Designing an antibody against a small helical protein from Mycobacteroides abscessus

The target is a DUF732 domain-containing protein from Mycobacteroides abscessus. The site on it poses a mixed chemical problem. Greasy side chains lie along its helices, glutamines and aspartates sit among them, and a glycine-rich loop with an exposed tyrosine borders one side. A binder has to cover the greasy part closely, satisfy the polar groups, and avoid putting the wrong charge beside the acids.

The binder is an antibody Fv, with a heavy chain (HC) and a light chain (LC). Both structures and outcomes here are computed, not measured: they are plausible predictions from a structural model that no experiment has checked.

Target sequence: MIRSITAAVVLALAFSPKAFADALDDQFVEHLRSVGIKVADSHMLVGNTAKTVCQMSQMGYGRAILVGAVQQDYPEYSDQTAGRFVSVAINNYCPS

Starting binder sequence: VH: EVQLVESGGGLVQPGGSLRLSCAASGLTVSNSLMSWVRQAPGKGLEWVSVFGFGGRTRNADSVKGRFTISRDNSKNTLYLQMNSLRAEDTAVYYCARFDNDTGRAVWGQGTTVTVSS VL: DIQMTQSPSSLSASVGDRVTITCRASQSTGNLLNWYQQKPGKAPKLLIYAADNLDSGVPSRFSGSGSGTDFTLTISSLQPEDFAIYYCQELRILSLRFTFGPGTKVDIK

The two are predicted to dock like this:
Amino acid sequence: MIRSITAAVVLALAFSPKAFADALDDQFVEHLRSVGIKVADSHMLVGNTAKTVCQMSQMGYGRAILVGAVQQDYPEYSDQTAGRFVSVAINNYCPS
Amino acid sequence: EVQLVESGGGLVQPGGSLRLSCAASGLTVSNSLMSWVRQAPGKGLEWVSVFGFGGRTRNADSVKGRFTISRDNSKNTLYLQMNSLRAEDTAVYYCARFDNDTGRAVWGQGTTVTVSS
Amino acid sequence: DIQMTQSPSSLSASVGDRVTITCRASQSTGNLLNWYQQKPGKAPKLLIYAADNLDSGVPSRFSGSGSGTDFTLTISSLQPEDFAIYYCQELRILSLRFTFGPGTKVDIK
């Protein structure tokens, strides 16, 4: 009977929580840039703002508050840019 | 109809304690940005404490270590525990709620705290 | 440390005058800035929220403008009932600092 399931289980099980979190932040920044948002801050700090946005969104905070919070960290973002930041942050960090 | 009603003010000696309550109706405190704001006689408005998202709180430096903001969702009530009271804490204390969507504010009527020997 | 300033600290004006009050934050608020009117012995009354949104029931002679660090409250034609103290307030969502400006007193001339 056939039982040959050979998974190359080089799972990244050895990665640290910090290395995994860093990779998610790098991916998020790449997504921001792909939609035309400039990112000059460290990827960790940008990711921290985005994770907070996701948390607040899941608690029922609305767009004006979320956009304002982003603009308080990134005053160079227009309302439109901060709105796109919020959307990308939710898509990348919120559990569905 | 939205209402915030403060209570628990009174006269207290220096070093004493009081707990202020802010009972809400027409809104829920559980997902609200809320604040205690005070105004000393003849002075401007001063934020004292904020209850933010995810249970995070912050006190103004002037009351840090002495005041504690808290919330009881089952009673739809915000609290301010004030310890080690000083004469300069004498003020009218207001409760305010800020809409999660817009930041639009609703205020209570205030409760007076007098700290005097 | 966050500081809010208001200018002028006081003014005298006549009924019918156009009055402009400015508020400056030491760091950007985005648009999360509220304006209040306060009369003696009363709780503050909301006039403007989120920089430029007129609250329900507030007369249309009041308007707000600005963003970031510089904000303006305008009264287009001052009325007798507008003599009061006006405060701005920032809502810093992430740091949880809801700082007020020091106020602007508007007196009758």

Residues are numbered sequentially along each chain shown, so antibody numbering schemes may differ. Binder residues carry the label HC or LC; the others belong to the target.

In the starting model, the heavy chain covers the target's Y61 side. HC F53 packs against T52, M56, M59 and Y61, HC L33 also rests on Y61, and HC N100 pairs backbone to backbone with G62. The light chain covers the rest. LC L32 packs on I65 and G68, LC I93 reaches M56, I65 and A69, and the backbones of LC T29, L91 and I93 all hydrogen-bond to Q72. Each variant below changes the best design so far, and its mutations are kept only if the variant is predicted to improve on it.

1. The first variant carries HC F53->W, in CDR-H2. The phenylalanine packs on T52, M56, M59 and Y61, a largely greasy patch. Versus the starting design, HC F53->W is predicted to bind better, and it becomes the best design so far. The tryptophan packs on T52, M56 and Y61, without the earlier contact to M59. The contact list is therefore no longer than before; the likely gain is the larger aromatic surface laid on this patch.

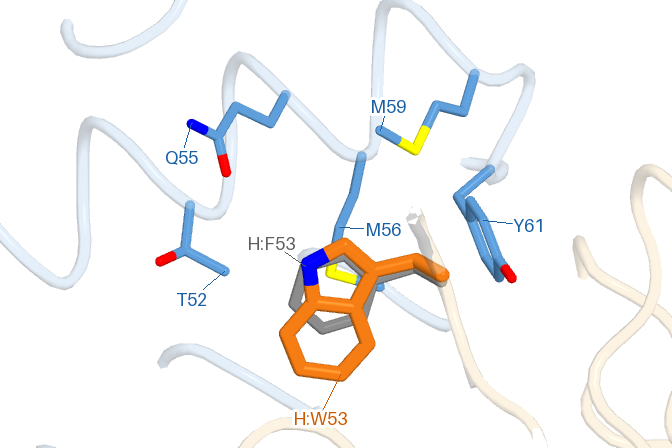
HC F53->W beside target residues T52, Q55, M56, M59 and Y61, with the old side chain in gray, the new one in orange and the target in blue. These views use one predicted model apiece and draw its polar contacts as dashes; some don't hold up in repeat predictions, and the text doesn't count them.

2. This variant joins two CDR-L1 mutations, LC G30->A + LC L32->M. G30 only grazes Q71 and Q72, while L32 packs on I65 and G68. Once the pair is adopted, the binder is predicted to hold the target far more loosely, so neither mutation is kept. The model cannot place either new residue reliably, so there are no new contacts to interpret. Both changes add or redistribute bulk in a close-fitting loop, which may be the trouble, but the pair does not show which one matters.

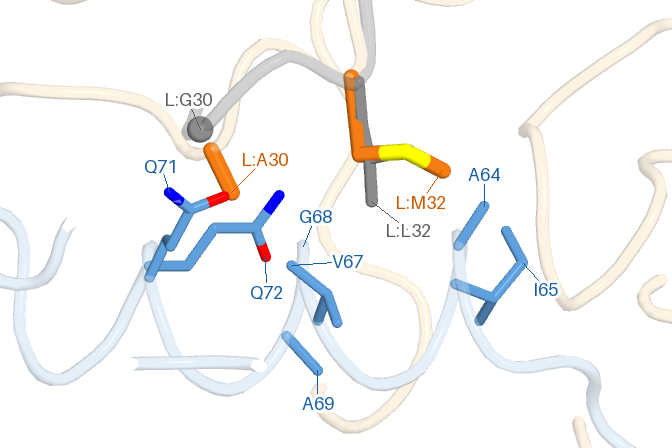
LC G30->A and LC L32->M laid onto the earlier design's pose, near target residues I65, G68, Q71 and Q72.

3. Here HC T102->S, in CDR-H3, is combined with LC G30->A. T102 lightly touches I65, and G30 skims Q71 and Q72. Carrying both mutations, the binder is now predicted to bind the target far less readily, and the best design so far is unchanged. Again the model gives no dependable placement for the new residues. Serine is only slightly smaller than threonine, so the added methyl group at LC 30 is a reasonable suspect, though this variant cannot prove it.

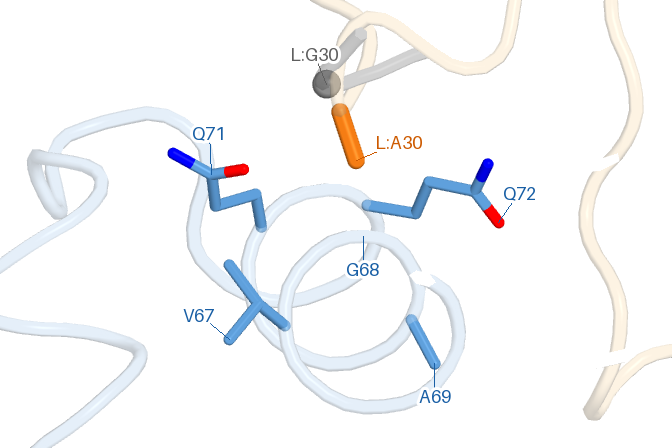
LC G30->A laid onto the earlier design's pose, near target residues G68, Q71 and Q72.

4. The next variant is HC L33->R + LC L91->Y. HC L33, in CDR-H1, packs on Y61; LC L91, in CDR-L3, hydrogen-bonds to Q72 through its backbone. Versus the best design so far, the pair is predicted to bind far worse and is dropped. Neither new side chain settles into a trustworthy position. Arginine brings charge and length to a spot where leucine offered a compact greasy surface, a plausible source of trouble, but the tyrosine could equally contribute.

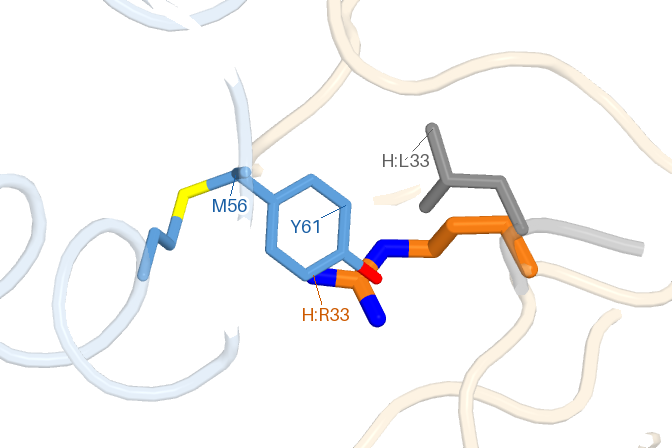
HC L33->R laid onto the earlier design's pose, near target residues M56 and Y61.

5. This variant tests LC G30->A alone. The glycine sits in CDR-L1, where it just brushes Q71 and Q72. Once LC G30->A is adopted, the binder is predicted to hold the target much more loosely, and glycine stays. The alanine's position is not reliably modelled, so its contacts cannot be read. With no other mutation present, the predicted loss belongs to this one: probably there is little room for even a methyl group here.

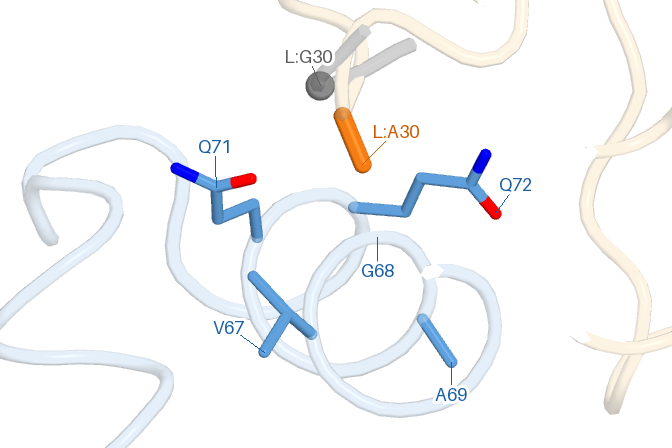
LC G30->A, as a single mutation, laid onto the earlier design's pose near target residues G68, Q71 and Q72.

6. Now LC L32->M stands alone. This CDR-L1 leucine packs on I65 and G68, in the greasy middle of the site. With methionine at LC 32, the binder is predicted to bind the target far less readily, and leucine is retained. The methionine makes only light contact with A64, I65, G68 and Q72. It is greasy too, so the likely difference is shape: the longer, more flexible chain fails to replace leucine's snug packing.

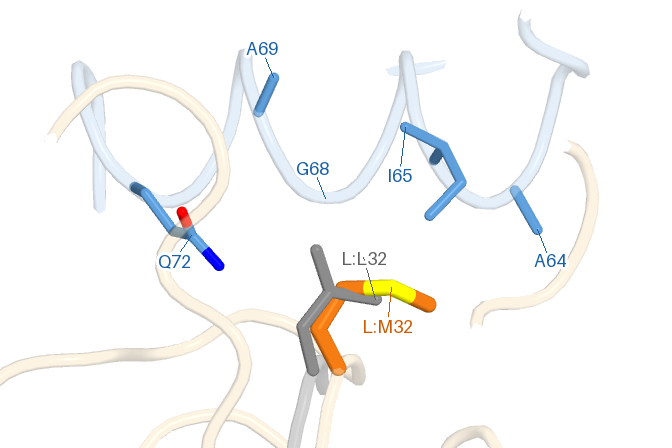
LC L32->M near target residues A64, I65, G68 and Q72.

7. Two heavy-chain loops change together in HC L33->V + HC G54->Q. L33 packs on Y61, and G54, in CDR-H2, has slight contact with M59. Versus the best design so far, this variant is predicted to bind far worse, and it is set aside. V33 still packs on Y61, and Q54 now packs on M59. Elsewhere, however, HC N100 loses its backbone pairing with G62, HC D101 its packing on G62, and LC I93 its packing on A69. The added bulk of glutamine may push the heavy chain out of place, but the two mutations are not separated.

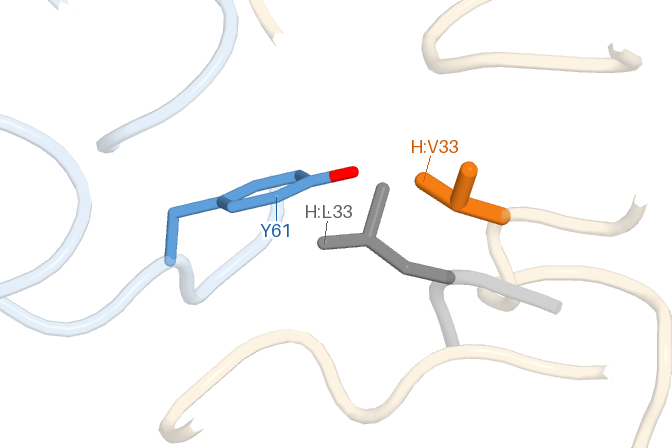
HC L33->V beside target residue Y61.

8. This variant combines HC W53->F + HC T102->S + LC R92->Y. W53 packs on T52, M56 and Y61, T102 lightly meets I65, and LC R92, in CDR-L3, packs on Q72. Once all three are adopted, the binder is predicted to hold the target far more loosely, so W53, T102 and R92 remain. F53 packs on T52, Q55, M56 and Y61, S102 touches A64 and I65 lightly, and Y92 still packs on Q72. These contacts look healthy and do not explain the size of the drop. The smaller aromatic ring at HC 53 may be part of it.

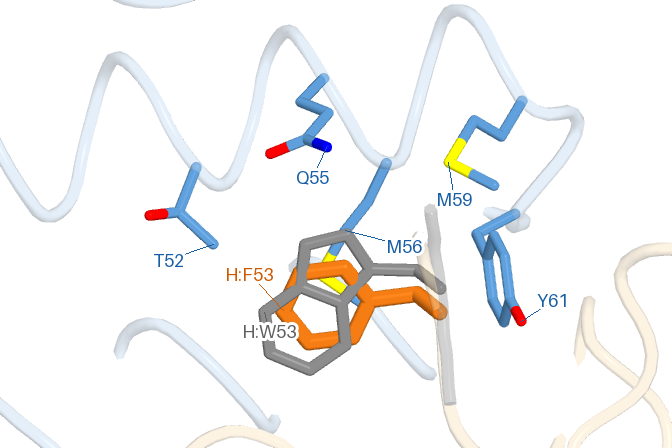
HC W53->F near target residues T52, Q55, M56, M59 and Y61.

9. Three light-chain mutations arrive together: LC N31->E + LC L32->Q + LC L94->H. N31 lies lightly against Q71 and D79, L32 packs on I65 and G68, and L94, in CDR-L3, packs on T52 and A69. With all three in place, the binder is predicted to bind the target far less readily, and none is carried forward. H94 gains a hydrogen bond to D73 and LC I93 now packs on Y61, but I93 loses A69 and its backbone bond to Q72. Q32 keeps its neighbors. E31 sits near D79, and two negative charges should repel, a likely though unisolated cost.

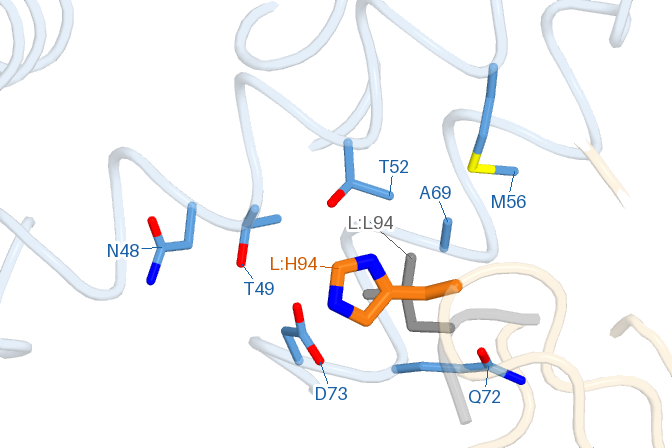
LC L94->H near target residues T52, A69, Q72 and D73.

10. HC W53->K is paired with LC S28->W. W53 packs on T52, M56 and Y61; S28, in CDR-L1, rests lightly near Q71, Q72 and P75. Versus the best design so far, the pair is predicted to bind far worse, and both original residues stay. The model offers no reliable position for either replacement. Lysine puts a charge where a broad aromatic ring had covered greasy side chains, which probably hurts, but the bulky new tryptophan on the light chain could share the blame.

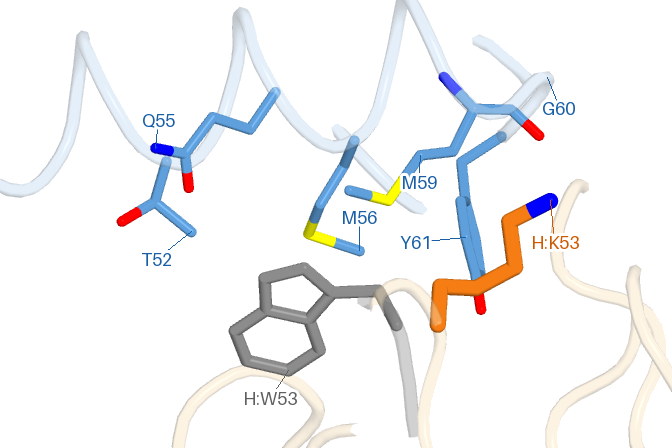
HC W53->K laid onto the earlier design's pose, near target residues T52, M56 and Y61.

11. This variant is HC S32->L + HC F98->Y. S32, in CDR-H1, only lightly touches Y61, while F98, in CDR-H3, has no steady contact with the target. Once the pair is adopted, the binder is predicted to hold the target more tightly, and both mutations are carried forward. The direct contacts of the two positions hardly change. Instead, the backbone of neighboring HC N31 gains a hydrogen bond to Y61, which may account for some of the predicted gain. Which mutation brings it about is not resolved.

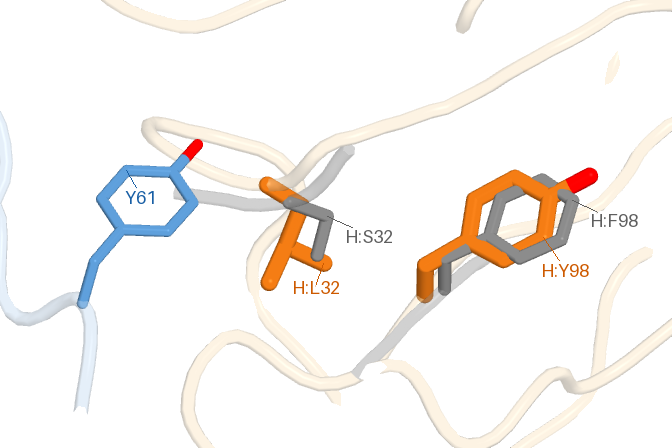
HC S32->L and HC F98->Y near target residue Y61.

12. LC G30->A + LC L32->M returns, this time on the updated design. As before, G30 grazes Q71 and Q72, and L32 packs on I65 and G68. With both mutations, the binder is predicted to bind the target far less readily, and the best design so far stands. The new residues again lack a dependable placement. The heavy-chain changes evidently do not make this part of the light chain more forgiving in the model, consistent with a tight fit that favors glycine and leucine.

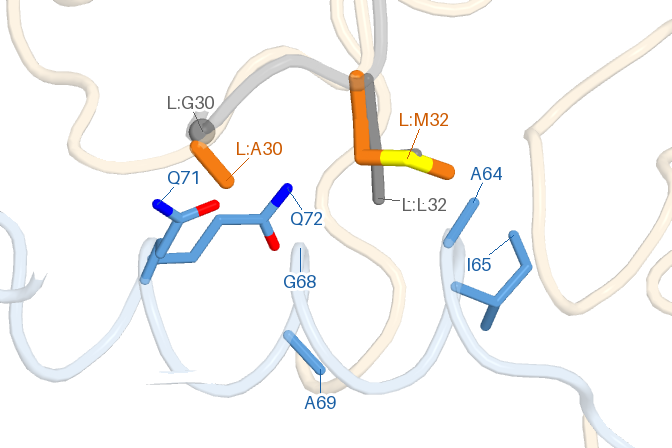
LC G30->A and LC L32->M laid onto the earlier, updated design's pose, near target residues I65, G68, Q71 and Q72.

13. LC N31->Y is a single mutation in CDR-L1. The asparagine lies lightly against Q71 and D79. Versus the best design so far, LC N31->Y is predicted to bind worse, so asparagine stays. The tyrosine packs on Q71, a fuller contact than before, but its light touch on D79 is gone. The likely problem is size: a large ring replaces a small polar side chain, and more contact with one neighbor does not repay the cost.

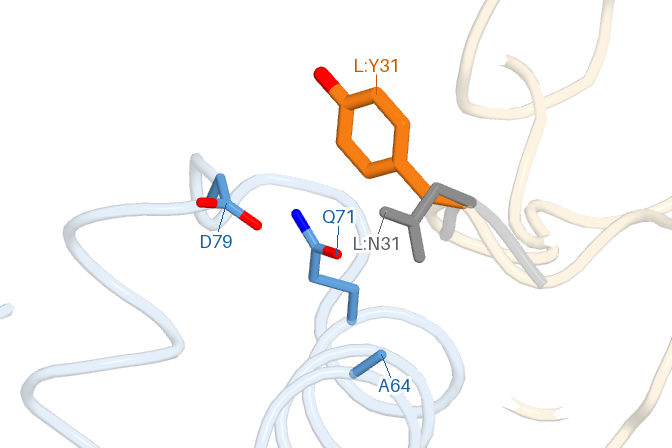
LC N31->Y near target residues A64, Q71 and D79.

14. HC W53->F is joined by LC N31->M. In the current design W53 packs on T52, M56, M59 and Y61, and N31 lightly touches Q71 and D79. Once both are adopted, the binder is predicted to hold the target more loosely, and the pair is rejected. F53 keeps all of W53's contacts and adds Q55, while M31 touches the same two residues as N31. The contacts therefore do not explain the loss; phenylalanine's smaller aromatic surface may contribute, as may methionine's lack of polarity.

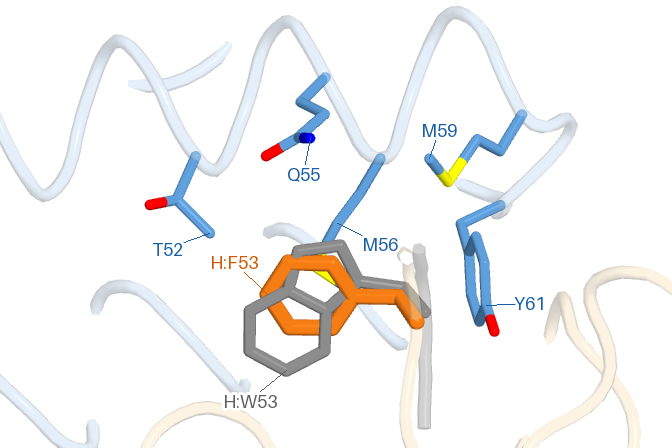
HC W53->F near target residues T52, Q55, M56, M59 and Y61.

15. This variant isolates LC R92->Y, in CDR-L3, where the arginine packs on Q72. With tyrosine at LC 92, the binder is predicted to bind the target less readily, and arginine is kept. Y92 still packs on Q72, but across the interface HC W53 loses its packing on M59. The rigid aromatic ring may fit poorly here and disturb the wider arrangement, though the contacts do not show how the two ends are linked.

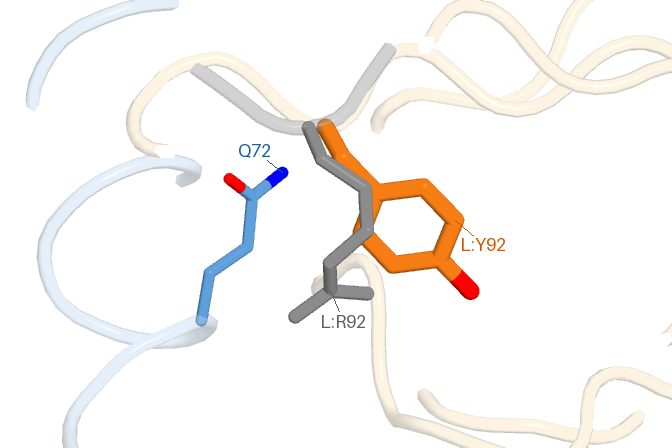
LC R92->Y beside target residue Q72.

16. LC N31->S swaps one small polar residue for another. N31 lies lightly against Q71 and D79. Versus the best design so far, LC N31->S is predicted to bind about equally well; with no clear advantage, it is not carried forward. S31 touches the same two residues just as lightly. Both side chains are small, polar and uncharged, which probably explains why the model barely distinguishes them.

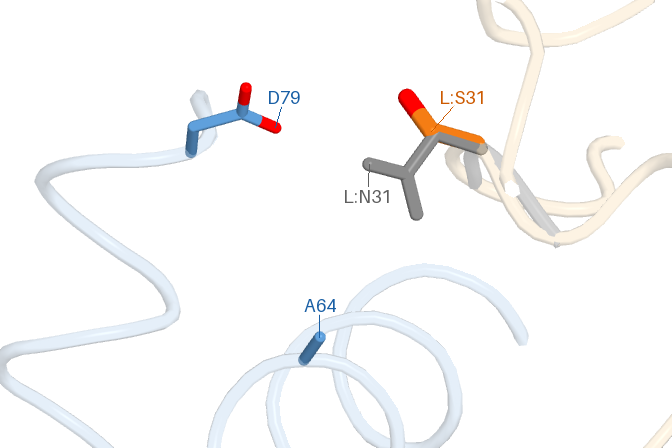
LC N31->S near target residues A64 and D79.

17. Three mutations combine in HC D101->N + HC T102->K + LC R92->L. D101 packs on G62, its side chain hydrogen-bonds to the backbone of R63, and its backbone pairs with those of A64 and I65. T102 lightly touches A64 and I65, and LC R92 packs on Q72. Once all three are adopted, the binder is predicted to hold the target more tightly, and all three are kept. N101 makes only light contact with G62, A64 and I65, but K102 packs on A64, L92 packs on Q72, and HC W53 adds Q55. The new packing may outweigh the lost hydrogen bonds; no single mutation can claim the gain.

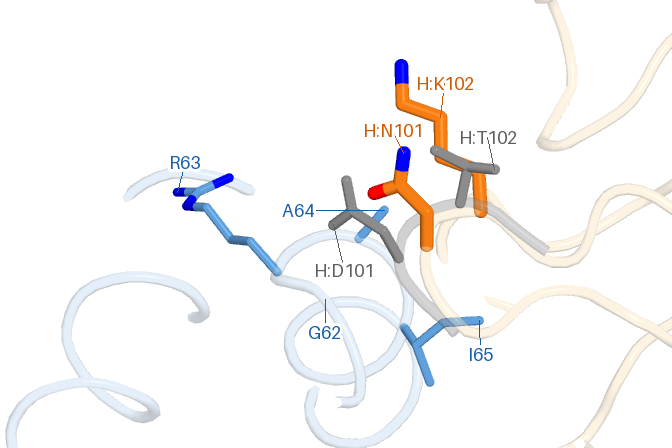
HC D101->N and HC T102->K near target residues G62, R63, A64 and I65.

The last variant is the overall best. It carries HC S32->L, HC F53->W, HC F98->Y, HC D101->N, HC T102->K and LC R92->L, and is predicted to bind far better than the starting design.

Final binder sequence: VH: EVQLVESGGGLVQPGGSLRLSCAASGLTVSNLLMSWVRQAPGKGLEWVSVFGWGGRTRNADSVKGRFTISRDNSKNTLYLQMNSLRAEDTAVYYCARYDNNKGRAVWGQGTTVTVSS VL: DIQMTQSPSSLSASVGDRVTITCRASQSTGNLLNWYQQKPGKAPKLLIYAADNLDSGVPSRFSGSGSGTDFTLTISSLQPEDFAIYYCQELLILSLRFTFGPGTKVDIK

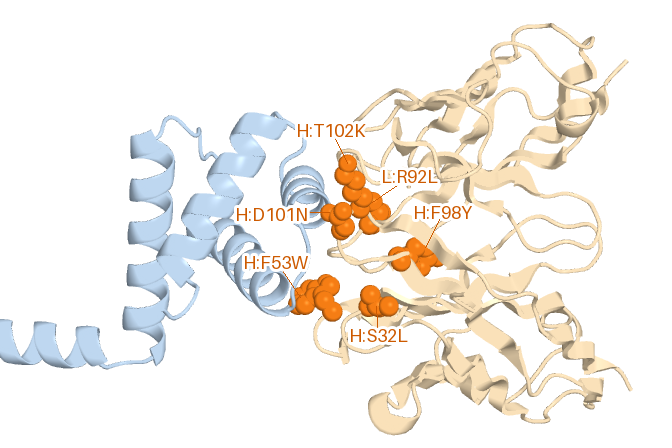
The whole final complex, with the target in pale blue, the binder in pale orange, and the side chains that differ from the starting design as orange spheres.

What does this target want from a binder? On the heavy chain, the predictions favor a broad aromatic residue at HC 53, over T52, M56, M59 and Y61. Tryptophan beats phenylalanine in the one clean comparison, and the mixed variants that remove it all do worse. Leucine at HC 33 suits Y61, though arginine and valine were tried only alongside other mutations. Leucine at HC 32 with tyrosine at HC 98 is favored as a pair, as are asparagine at HC 101 and lysine at HC 102 together with leucine at LC 92. Their separate effects remain unknown. The backbone of HC N100 should stay free to pair with G62.

On the light chain, the firmest predicted demands are glycine at LC 30 and leucine at LC 32: alanine and methionine each cause a large loss on their own. LC 31 favors a small, uncharged polar residue, with asparagine and serine about equal and tyrosine worse. At LC 92, tyrosine alone is unfavorable, while leucine belongs to the best combination. Q72 needs the backbones of LC T29, L91 and I93 kept in position, and LC I93 also supplies greasy packing on M56, I65 and A69.

The things to avoid are extra bulk in the tight stretch around LC 30 and, more tentatively, negative charge near D79 and positive charge in place of the aromatic ring at HC 53. Above all, longer contact lists are a poor guide by themselves: several variants keep or gain contacts and are still predicted to bind worse.